Student: The target is D,D-heptose 1,7-bisphosphate phosphatase, with this sequence: MKRAVFLDRDGTINYDKGYTYKLEDLKIYDDIIPILKKYYDSGYIIIVISNQSGINRGYFTVNDMKKFNDGIKRIFMEHGIVISDFYFCPHKPEENCECRKPKTGMVEQAVKKYGIDLKNSIVIGDRDDIDGELARNLGIKFIKVHGYSAP

The starting design is a 63-residue minibinder: MPGLEPLERELLERLLYYRKRGEESKMDPEDRDQAIKILRRYYHETARPGESYEEFVRRLMRQ

Where do they meet?

Tutor: Mostly at target loops carrying D16, K17, G18, Y19, K22 and Y59, beside a positive patch formed by R57 and R100. The binder's first helix lays leucines against the tyrosines, while its second supplies largely polar and charged contacts. All structures and binding outcomes here are computed, not measured.

Student: In the first round, how does the binder mutation E30Q change binding?

Tutor: It is predicted to erode binding severely. E30, on the second helix, forms salt bridges with target R57 and R100 and a hydrogen bond with S53. Glutamine has a similar shape but no charge, and this variant cannot be placed reliably on the target. The positive patch probably needs an acid.

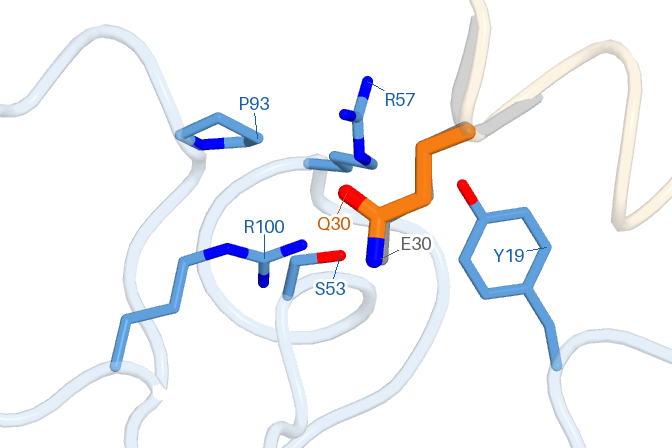
E30Q laid onto the earlier design's pose, with the old side chain gray, the new one orange, and target Y19, S53, R57, P93 and R100 blue. Each close-up shows one of several predicted models, with close polar atoms joined by dashes; the text goes by what most predictions agree on, which may be fewer bonds.

Student: Is the effect of L11M on affinity positive, negative or null?

Tutor: About null, as modelled, so the starting design remains the current lead. L11, on the first helix, rests against target Y19. Methionine, also hydrophobic but more flexible, keeps that contact and reaches target Y59 too, without evident benefit.

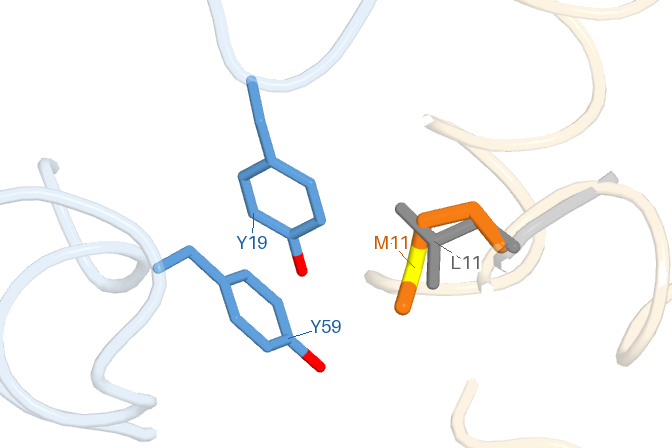
L11M beside target Y19 and Y59.

Student: Is L11F likely to harm binding?

Tutor: Yes, the predicted harm is large. Where leucine fits against target Y19, phenylalanine leaves the binder without a dependable docked position. Since methionine is tolerated, the rigid, bulky ring may be the problem.

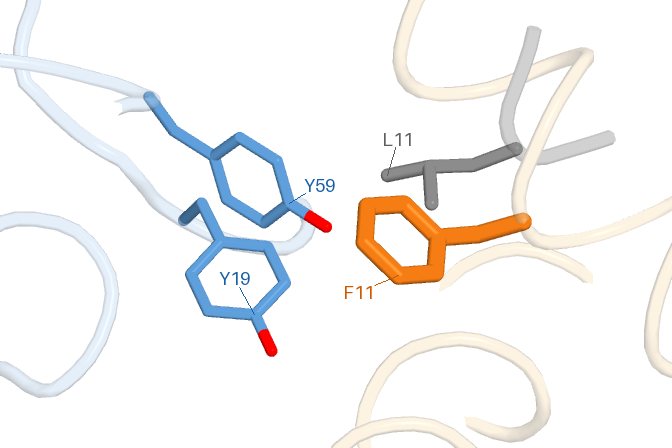
L11F beside target Y19 and Y59.

Student: What happens if we go with L7H?

Tutor: Predicted binding gets weaker. Both side chains touch target Y59 from the first helix. Elsewhere, binder D33 gains a salt bridge to target R127, but binder D31 loses its hydrogen bond to target Y59, and binder E30 its packing against target R57. A more polar neighbor may suit that tyrosine less well.

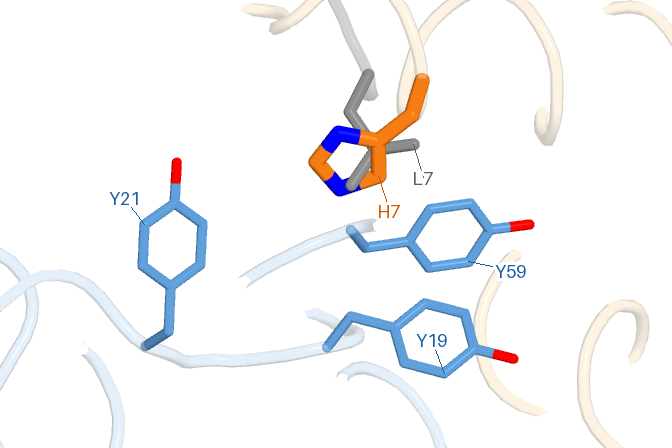
L7H with target Y19, Y21 and Y59.

Student: Is R41L neutral as far as binding goes?

Tutor: Yes, it is predicted to be roughly neutral, and it is not kept. R41, on the second helix, lies against target K17, placing positive charges together. Leucine keeps the contact without the charge, while binder K37 loses touch with target Y148. Removing the repulsion is apparently not enough.

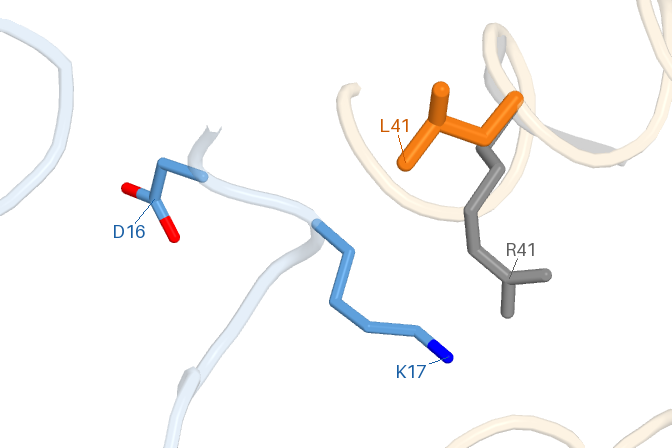
R41L near target D16 and K17.

Student: Briefly, what does Q34R do to binding?

Tutor: It sharply erodes predicted binding. Q34, on the second helix, nestles against target G18 and Y19 and hydrogen-bonds to the Y19 backbone. With arginine, no trustworthy complex emerges. A long, charged side chain probably fits poorly so close to the target's main chain.

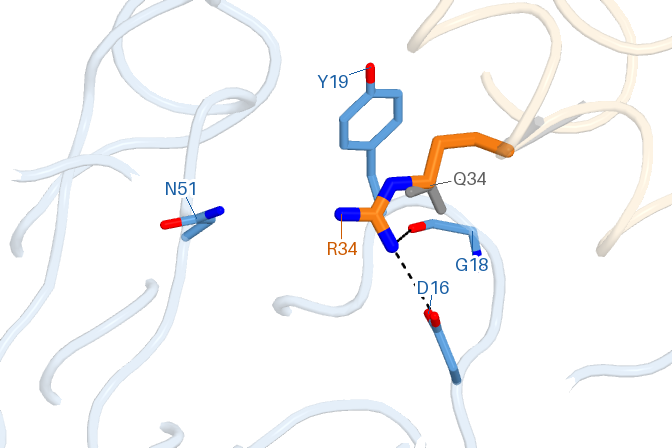
Q34R with target D16, G18, Y19 and N51.

Student: Is K37Q positive, negative or null for affinity?

Tutor: Strongly negative, by prediction. K37, on the second helix, makes a salt bridge with target D16 and touches G18 and Y148. Glutamine cannot supply that charge pairing, which may be why the binder's placement becomes uncertain.

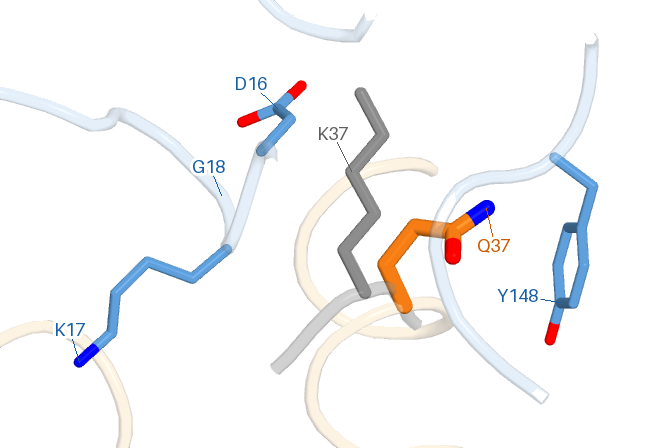
K37Q with target D16, K17, G18 and Y148.

Student: Is E5D likely to be harmful?

Tutor: No, it is predicted to be beneficial, and this design becomes the current lead. E5, in a binder loop, forms a salt bridge with target K22 but also sits near the negative target E24. The shorter aspartate keeps the bridge and no longer approaches E24, plausibly preserving attraction while easing repulsion.

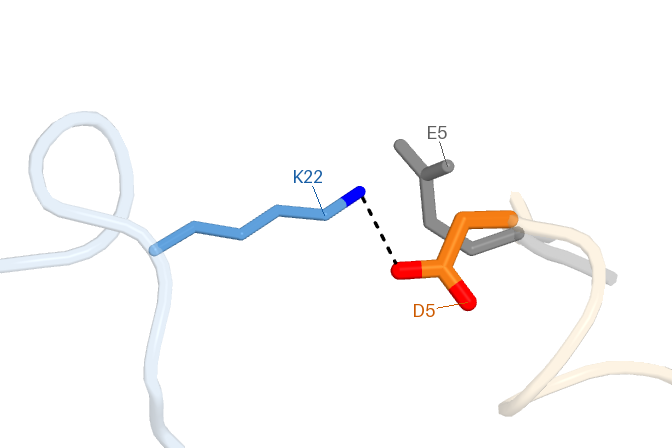
E5D beside target K22.

Student: What happens to binding if we add D31N?

Tutor: It is expected to weaken. D31, on the second helix, hydrogen-bonds to target Y19 and Y59, leans on Y59, and forms a salt bridge with R57. Asparagine retains the hydrogen bonds but loses the bridge and the packing, suggesting that the charge matters in its own right.

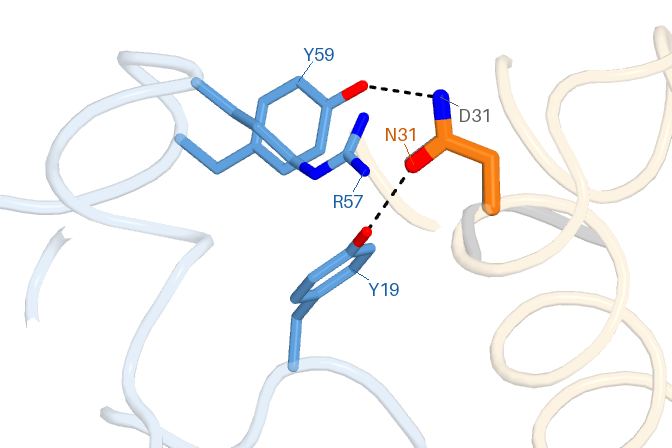
D31N among target Y19, R57 and Y59.

Student: Is K37P a neutral mutation?

Tutor: No, it is predicted to be very detrimental. The lysine that pairs with target D16 is gone, and no bound arrangement is convincing. Proline also lacks a backbone amide hydrogen and may distort the second helix, though glutamine's result suggests that losing lysine is damaging enough.

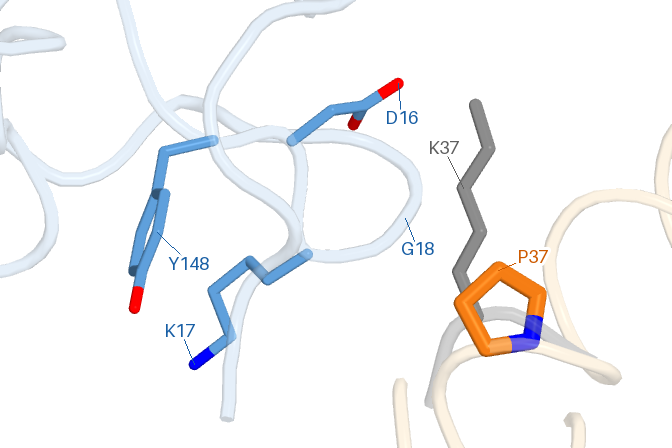
K37P with target D16, K17, G18 and Y148.

Student: How does D31Q change binding?

Tutor: It erodes modelled binding badly. Aspartate links target Y19, R57 and Y59, whereas the glutamine variant's position is too uncertain to assign contacts. Glutamine drops the charge, as asparagine does, and its extra length may also spoil the hydrogen bonds.

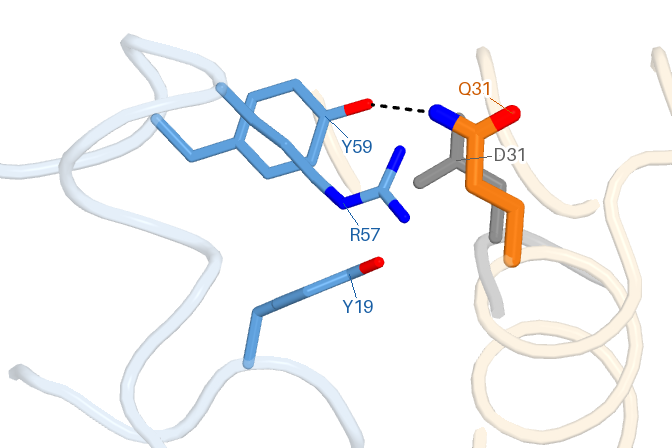
D31Q among target Y19, R57 and Y59.

Student: Is the effect of Q34N positive, negative or null?

Tutor: Positive for predicted affinity, so it joins E5D in the current lead. Like glutamine, asparagine sits against target G18 and Y19 and hydrogen-bonds to the Y19 backbone. The contacts therefore don't explain the gain, although a shorter side chain might give up less freedom on binding.

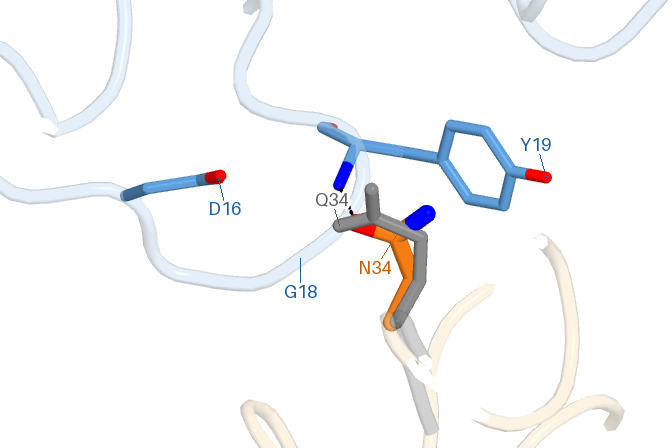
Q34N with target D16, G18 and Y19.

Student: Is K37H likely to hurt binding?

Tutor: Yes, it is predicted to be harmful. Histidine touches target D16, K17 and Y148, but lysine's salt bridge to D16 and contact with G18 disappear. Histidine is mostly uncharged at neutral pH, so its packing seems an incomplete substitute for the ion pair.

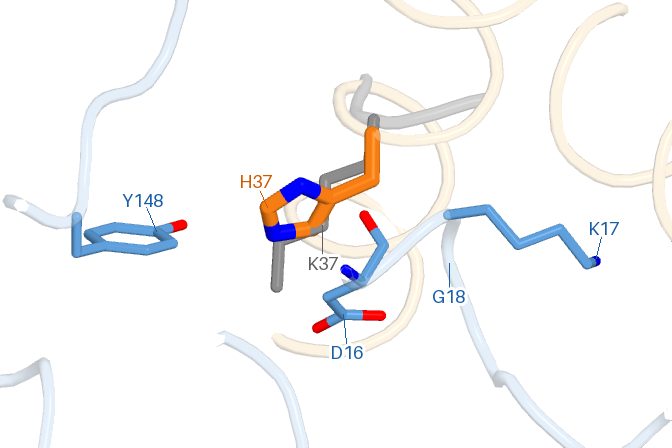
K37H with target D16, K17, G18 and Y148.

Student: What happens if we go with R41H?

Tutor: Predicted binding improves, and the current lead takes this mutation too. Histidine stays against target K17 without arginine's like charge. Binder R14 gains a hydrogen bond to target Y59, and binder I38 now touches target G18 and makes a backbone-to-backbone hydrogen bond with K17. Since leucine also removes the charge, without benefit in an earlier design, these added contacts may be the difference.

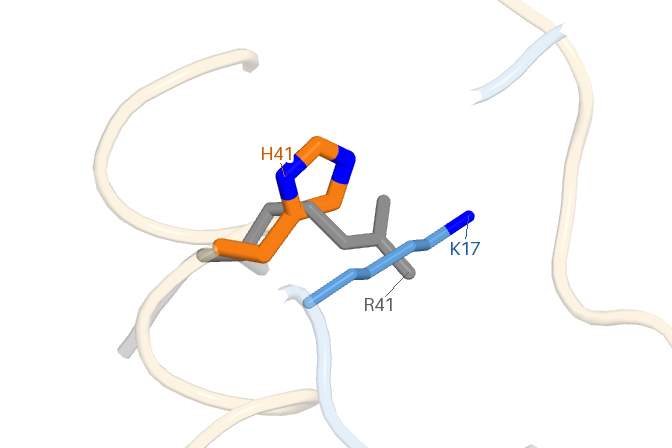
R41H beside target K17.

Student: Is L7V neutral for binding?

Tutor: Yes, about neutral as computed, so the current lead keeps leucine. Valine is smaller but still offers target Y59 a hydrophobic surface. A new salt bridge between binder E8 and target K22 brings no clear net gain.

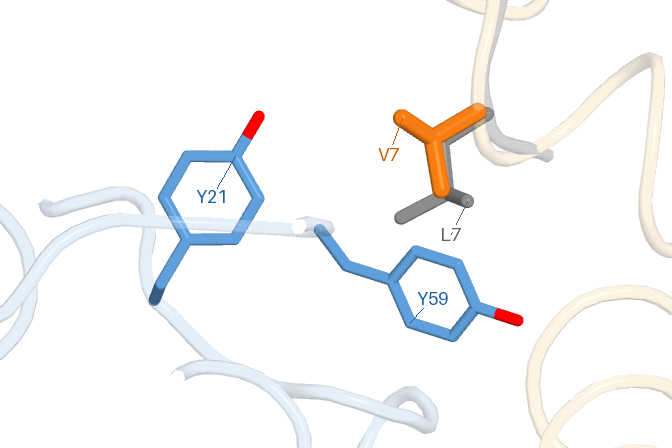
L7V near target Y21 and Y59.

Student: How does L7K change binding?

Tutor: It erodes predicted binding. Lysine keeps the contact with target Y59 and adds a hydrogen bond to the G58 backbone, while binder E8 and E45 gain salt bridges to target K22 and K27, respectively. Those additions don't account for the loss. Taken with histidine and valine, it suggests that this position prefers a nonpolar side chain.

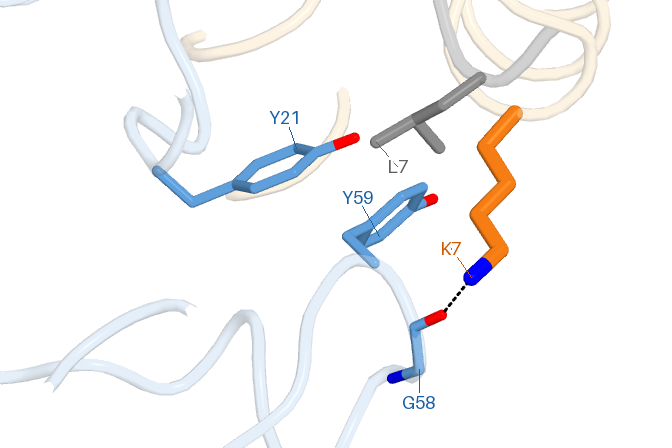
L7K with target Y21, G58 and Y59.

Student: Is N34Y positive, negative or null for affinity?

Tutor: Strongly negative, as modelled. Tyrosine lies against target K17, G18 and Y19 but loses asparagine's hydrogen bond to the Y19 backbone. Binder K37 also loses its salt bridge to target D16, and binder R14 its hydrogen bond to target Y59. The large ring probably disturbs the fit along this loop.

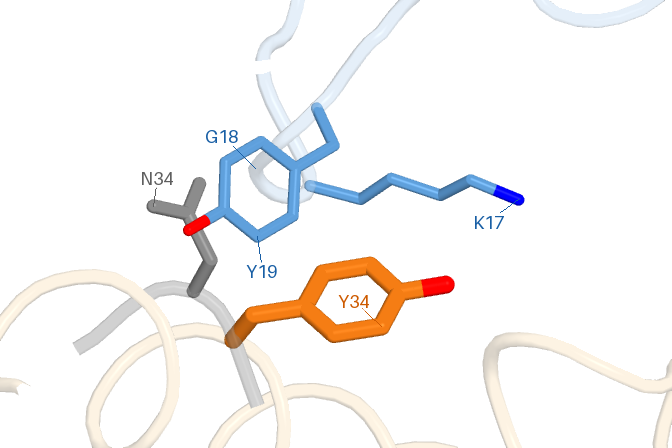
N34Y with target K17, G18 and Y19.

Student: Which design comes out best overall?

Tutor: The one carrying E5D, Q34N and R41H, which has a confidently modelled interface and is predicted to bind far better than the start: MPGLDPLERELLERLLYYRKRGEESKMDPEDRDNAIKILRHYYHETARPGESYEEFVRRLMRQ

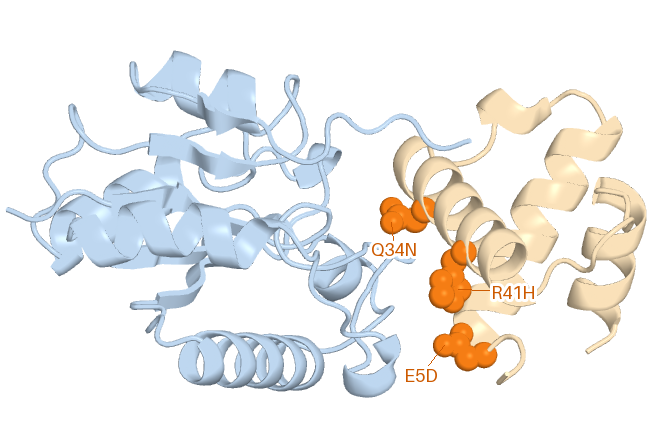
The final complex, with the target pale blue, the binder pale orange, and the side chains changed by E5D, Q34N and R41H as orange spheres.

Student: So what does this target want from a binder?

Tutor: The predictions favor matched charges along the second helix: glutamate at binder position 30 for target R57 and R100, aspartate at 31 for target R57 and the tyrosines Y19 and Y59, and lysine at 37 for target D16. They also favor short polar side chains, with asparagine at binder position 34 reaching the target's Y19 backbone and aspartate at 5 pairing with target K22 while staying clear of E24. Beside target K17, histidine is the preferred choice among those tried at binder position 41.

On the first helix, they favor moderately sized nonpolar residues against the target's tyrosines: leucine or valine at 7, and leucine or methionine at 11. They argue against neutralizing binder positions 30, 31 or 37, and against placing a bulky residue at 34, phenylalanine at 11, or a polar or charged side chain at 7.